Fitting a minibinder to AdhR

How can one small protein suit a surface where oily side chains, hydroxyl groups and charges of both signs lie close together? Covering a nonpolar patch releases water, but covering a polar group costs energy unless it finds a new partner. This is the problem posed by a site on AdhR, a bacterial aldehyde stress transcriptional regulator.

The target sequence is: MNIAQVAKQFGLTAATLRYYERVGLIPPVKRKESGIRDYDEEDIKWIEFIKCMRNAGLSIEALIEYTTLFTEGDRTVEARKNILADERQRLIEKRKEIDDTIKRLDTKIDDYDGKLRENEAKLKSRPKTESLHG

The binder has 74 residues, forming two helices joined by a loop, and starts as: GIEAIRAAIEALRQRHDELLAELERLPAQTEPEDNPPPSDRPTEAQIAEVLRQMIRILAERRRLKAELARLEAQ

Predicted structure:
Amino acid sequence: MNIAQVAKQFGLTAATLRYYERVGLIPPVKRKESGIRDYDEEDIKWIEFIKCMRNAGLSIEALIEYTTLFTEGDRTVEARKNILADERQRLIEKRKEIDDTIKRLDTKIDDYDGKLRENEAKLKSRPKTESLHG
Amino acid sequence: GIEAIRAAIEALRQRHDELLAELERLPAQTEPEDNPPPSDRPTEAQIAEVLRQMIRILAERRRLKAELARLEAQ
Repeated sequence: MNIAQVAKQFGLTAATLRYYERVGLIPPVKRKESGIRDYDEEDIKWIEFIKCMRNAGLSIEALIEYTTLFTEGDRTVEARKNILADERQRLIEKRKEIDDTIKRLDTKIDDYDGKLRENEAKLKSRPKTESLHG
Repeated sequence: GIEAIRAAIEALRQRHDELLAELERLPAQTEPEDNPPPSDRPTEAQIAEVLRQMIRILAERRRLKAELARLEAQ
């Protein structure tokens, strides 16, 4: 597949795909004799992996290191696992911050519900003898 | 301090993502069968500058993360 076809498939631009390759997010892409990039099945799997992990919030730098270590072969399996474990831990910490924020919102919503119920009680105790005809 | 370094790392991440979104809006040089680009398309120099900024941000974030790790180990 050429770069335009891949960009369309993933909803990316050719500039973004060139960036991915230049910074090491994906391994170097082979070129045809014409000089045009020729993405194979493995390249497509890499792009899908990188897009998925980026959408999940993994850092660019961690993914670059992961890709670099992968291209160095099976001797780096433990180092690659550690990169993913570190990123998982970072996401857990971020989730805790979000959970704390949600908890604060729950408290404010409960306070609002209390105020609403208090206001409703005042309305029920209020006489309906008021005339508006003027 | 540590909090200042964490804030800088996050600010640079946000700046990188803004530049990446800008890169997503740039018209791309593509295969020969593509239509001619619009006359107002960004130059190769503009694309190269965006890429340089993104690469510098990645390098600075890596440096700051290493410094943060050193301080947290004390």

Nothing here is measured in a laboratory: every structure and outcome comes from a computational model. Each mutant is made from the current lead and compared with it.

What happens when binder Pro27, in the first helix, changes to Gly? The calculation strongly favors this mutant, which becomes the current lead. Proline has no steady target contact, and glycine only grazes target Thr13. Elsewhere, binder Glu24 gains a hydrogen bond to that threonine, while binder Pro32 and Asp34 settle against target Ala4 and Ile3, respectively. Removing the rigid proline may let the helix and loop seat better.

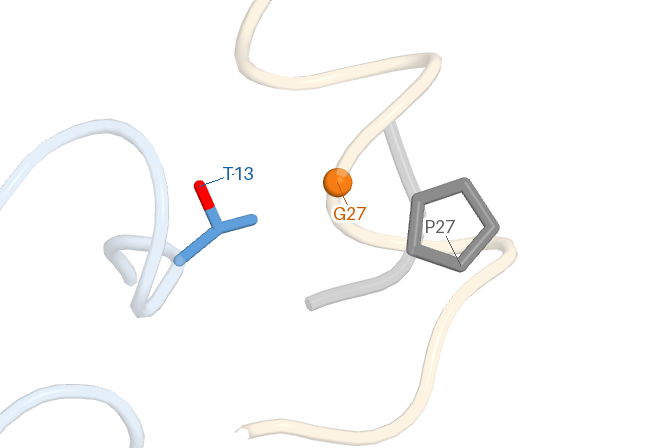
Pro27 to Gly, with the old residue in gray, the new one in orange and target Thr13 in blue. These views use one predicted model apiece and draw its polar contacts as dashes; some don't hold up in repeat predictions, and the text doesn't count them.

How does Ile55 to Glu fare in the binder's second helix? Predicted affinity is higher, and the change is carried forward. Isoleucine rests against target Arg22, whereas glutamate forms a salt bridge with it, probably a better use of a positively charged neighbor. Binder Arg13 also comes to lie against target Ser59 and Arg90, despite sharing the latter's charge.

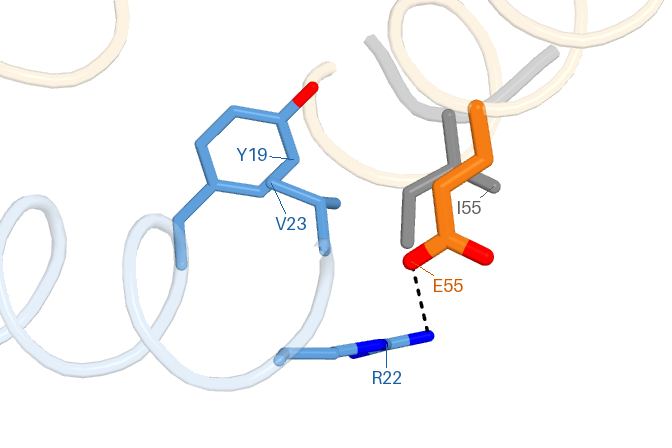
Ile55 to Glu, with target Tyr19, Arg22 and Val23.

In the binder's loop, what does Asp34 to His do? It makes binding far less likely, by the model. Aspartate forms salt bridges with target Arg31 and Arg37, makes backbone hydrogen bonds with Arg37, and nestles against target Ile3 and Ile36. Histidine keeps none of this, and nearby loop residues lose their hold on target Ala4 and Arg18. A mostly neutral ring seems unable to replace the carboxylate as the loop's anchor.

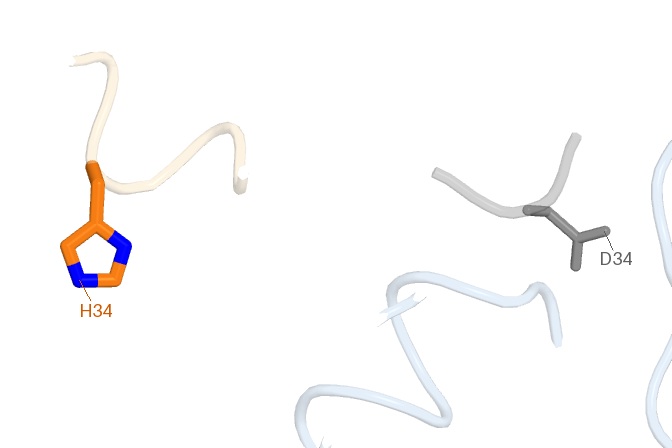
Asp34 to His, with the earlier binder laid onto the new pose.

What about the next binder residue, Asn35 to Asp? The prediction is essentially unchanged, so the current lead stays. Asparagine only brushes target Arg31, Gly35 and Arg37, and aspartate has no lasting contact. Merely placing an acid near arginines is apparently not enough.

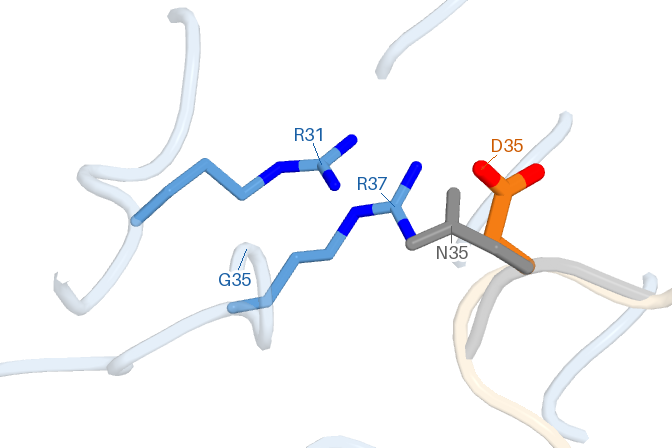
Asn35 to Asp, with target Arg31, Gly35 and Arg37.

How does the model treat binder Asp34 to Met? This mutant scores far below the current lead. Methionine loses the aspartate's salt bridges, hydrogen bonds and packing, and the loop again releases target Ala4 and Arg18. A new salt bridge from binder Lys65 to target Glu61 does not compensate. The arginine-lined site appears to have little use for a flexible, nonpolar chain.

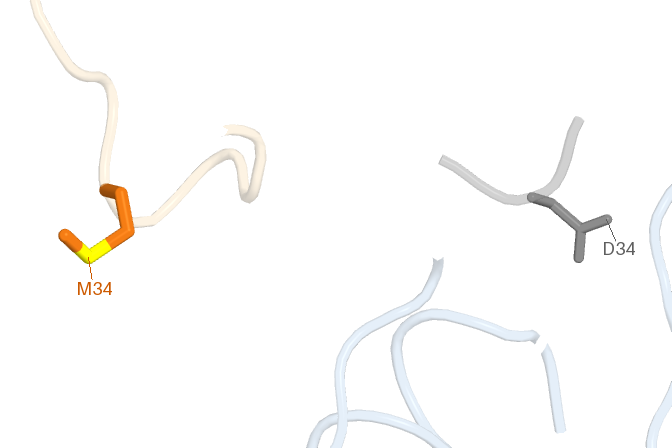
Asp34 to Met, with the earlier binder superimposed on the new pose.

Does Arg62 to Met, in the binder's second helix, alter the prediction? It scores about level and is not kept. Arginine makes only glancing contact with target Glu61, and methionine finds no steady partner, suggesting a peripheral position. Binder His16 loses its packing against target Tyr19 without evident cost.

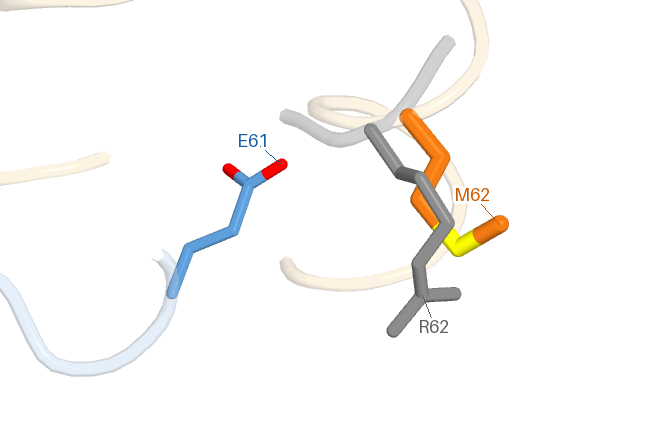
Arg62 to Met, with target Glu61.

What follows from His16 to Met in the binder's first helix? The change is expected to reduce affinity. Histidine lies against target Tyr19 and Ile60 and forms a hydrogen bond with the tyrosine. Methionine retains only the Ile60 contact. The polar ring probably suits this spot because it offers both a packing surface and a partner for the tyrosine hydroxyl.

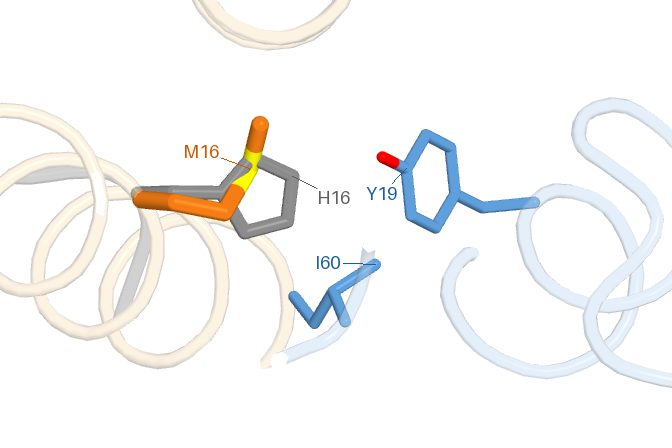
His16 to Met, with target Tyr19 and Ile60.

Farther along that helix, what does binder Ala28 to Gln bring? The calculation has no real preference, and alanine stays. Glutamine turns a faint touch on target Thr13 into fuller contact, but an added contact need not improve a design.

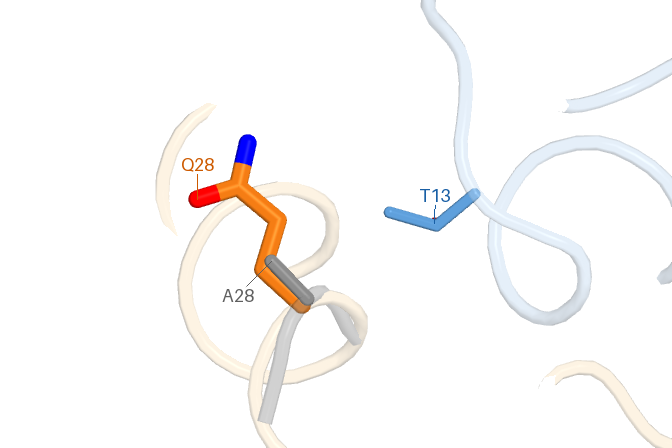
Ala28 to Gln, with target Thr13.

Where does binder Asp34 to Glu land? It scores below the current lead, though less severely than histidine or methionine here. Glutamate preserves the salt bridges to target Arg31 and Arg37 and the backbone hydrogen bonds, but loses contact with target Ile3. Together, these variants suggest that negative charge matters most and that aspartate's shorter reach gives the better fit.

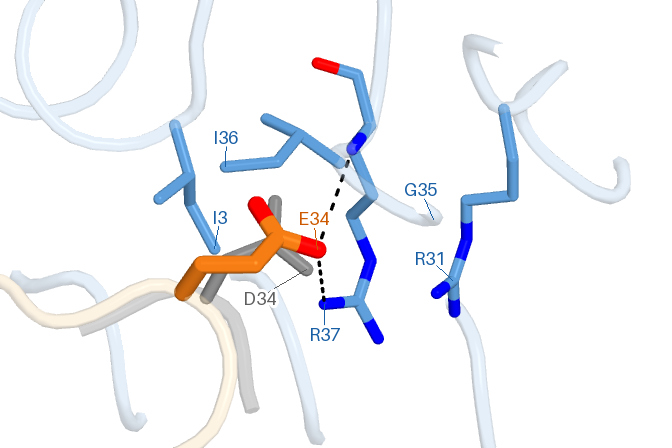
Asp34 to Glu, with target Ile3, Arg31, Gly35, Ile36 and Arg37.

What if binder Glu55 changes to Val? The calculation disfavors it. The salt bridge to target Arg22 gives way to simple packing, and binder Arg13 leaves target Ser59 and Arg90. Valine thus behaves much like the original isoleucine, supporting the inference that this position benefits from charge pairing.

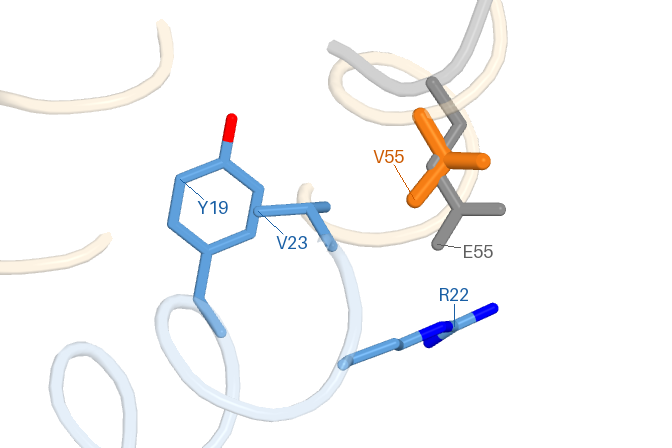
Glu55 to Val, with target Tyr19, Arg22 and Val23.

How does Leu20 to Asp play out in the binder's first helix? Predicted affinity is far lower. Leucine sits among target Tyr19, Tyr20 and Ile60. With aspartate, the model cannot place the binder reliably, so there are no new contacts to interpret. A likely cause is the cost of burying a charge among aromatic and aliphatic side chains.

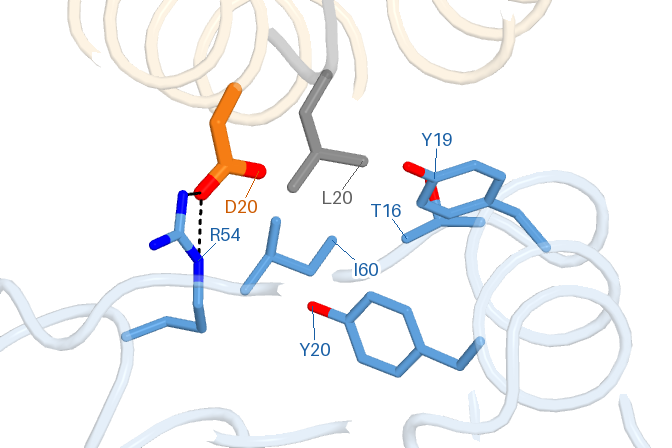
Leu20 to Asp, with target Thr16, Tyr19, Tyr20, Arg54 and Ile60.

One turn along, what is the effect of binder Leu23 to Val? By the model, this mutant is less likely to bind. Leucine presses against target Ala15 and Tyr19, while valine only skims target Thr13, Ala15 and Thr16. Binder Leu20 also loses target Tyr19, and binder Leu58 loses target Ile64. Although nonpolar, valine seems too short to fill the space.

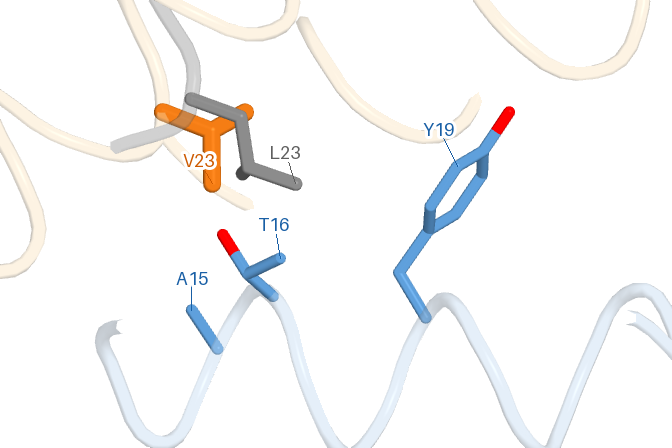
Leu23 to Val, with target Ala15, Thr16 and Tyr19.

And what of its binder neighbor, Glu24 to Leu? Lower affinity is expected. Glutamate lies against target Leu12, Thr13 and Thr16, forming hydrogen bonds with both threonines and the backbone of Thr13. Leucine keeps only the contact with Leu12. Its side chain cannot accept hydrogen bonds, which plausibly explains the drop.

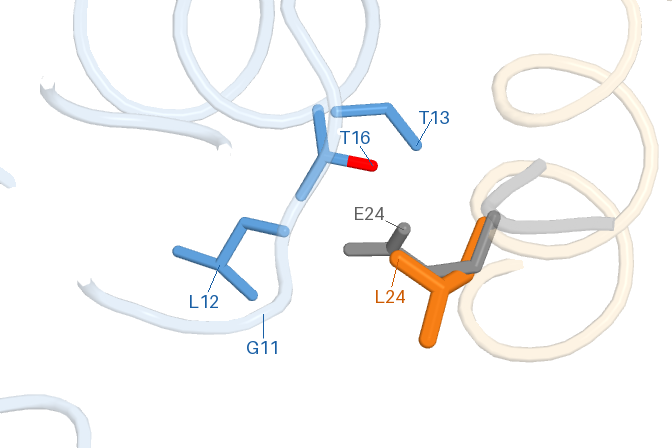
Glu24 to Leu, with target Gly11, Leu12, Thr13 and Thr16.

In the binder's second helix, what comes of Arg61 to Ile? The change is expected to enhance affinity, and this mutant becomes the current lead. Isoleucine keeps the packing against target Glu61 but gives up arginine's salt bridge to it. Binder Arg13 and Lys65 now pair with that glutamate instead, while binder Leu20 loses contact with target Ile60. The gain may come from neighbors taking over the charge pairing while isoleucine supplies nonpolar surface.

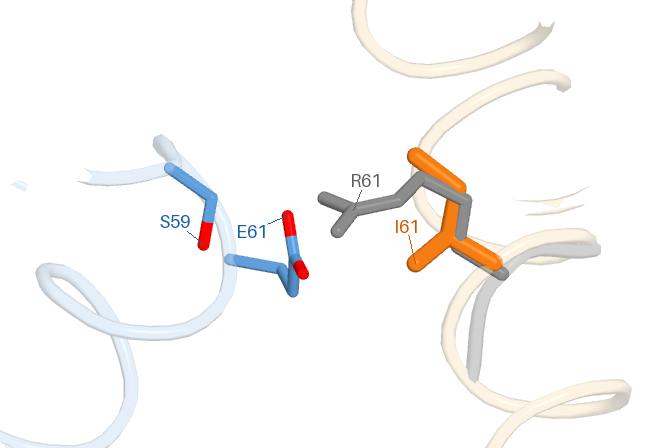
Arg61 to Ile, with target Ser59 and Glu61.

Back in the binder's loop, how does Glu33 to Ser compare? Predicted affinity holds steady, and glutamate is retained. Both residues form a hydrogen bond to target Arg18 through their own backbone, so the side chain probably matters little.

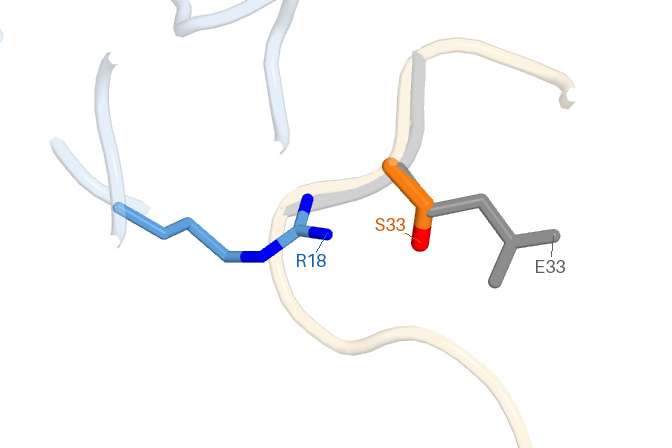
Glu33 to Ser, with target Arg18.

What does Leu58 to Tyr do in the binder's second helix? The mutant is about as likely to bind, by the model, and is not adopted. Leucine touches target Val23, Ile60 and Ile64, whereas tyrosine touches target Glu61 and Ile64. Binder Arg13 and Lys65 gain salt bridges to target Glu87 and Glu65, respectively, and binder Leu20 regains target Ile60. However, some packing on target Tyr19 and Tyr20 disappears, as does the bridge from binder Asp34 to target Arg31. These gains and losses may cancel.

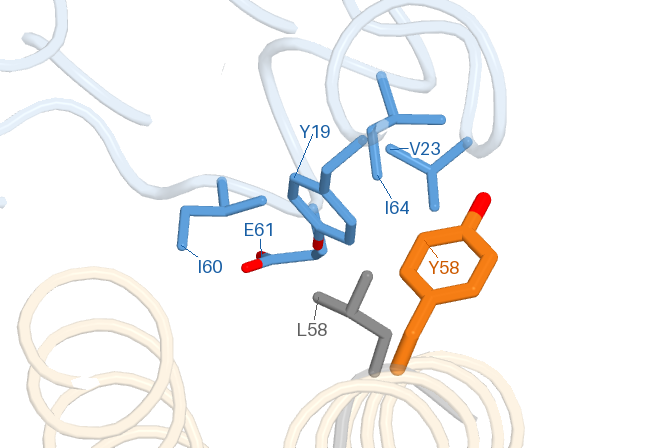
Leu58 to Tyr, with target Tyr19, Val23, Ile60, Glu61 and Ile64.

The best design overall combines Pro27 to Gly, Ile55 to Glu and Arg61 to Ile. It scores far above the start, and its interface is predicted with confidence.

Its sequence is: GIEAIRAAIEALRQRHDELLAELERLGAQTEPEDNPPPSDRPTEAQIAEVLRQMERILAEIRRLKAELARLEAQ

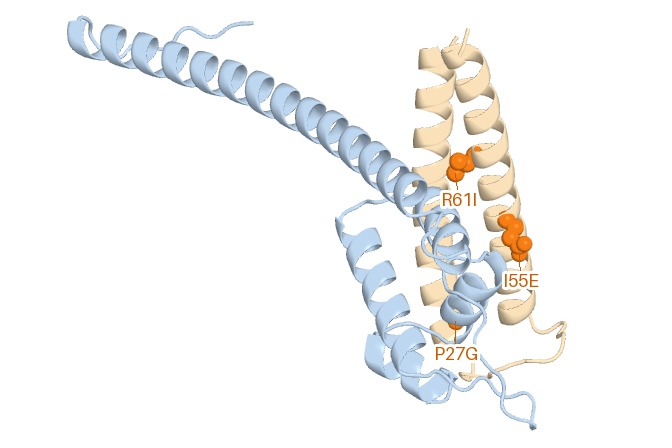
The whole final complex, with the target in pale blue, the binder in pale orange and side chains that differ from the start as orange spheres.

What, then, does AdhR want from a binder? The predictions favor a nonpolar core around target Tyr19, with leucines at binder positions 20 and 23 and a hydrogen-bonding histidine at 16. Binder Leu51 and Met54 also touch that tyrosine, though neither is varied here. Around the core, the model prefers acids with well-placed partners: binder Asp34 for target Arg31 and Arg37, binder Glu55 for target Arg22, and binder Glu24 for target Thr13 and Thr16. It also prefers glycine to proline at binder position 27, and isoleucine to arginine at 61, where other basic residues can reach target Glu61.

Binder positions 28, 33, 35, 58 and 62 tolerate the changes tried. The predictions argue against a buried charge at binder position 20, a shorter side chain at 23, nonpolar replacements at 16, 24 or 55, and lengthening or, especially, losing the acid at 34.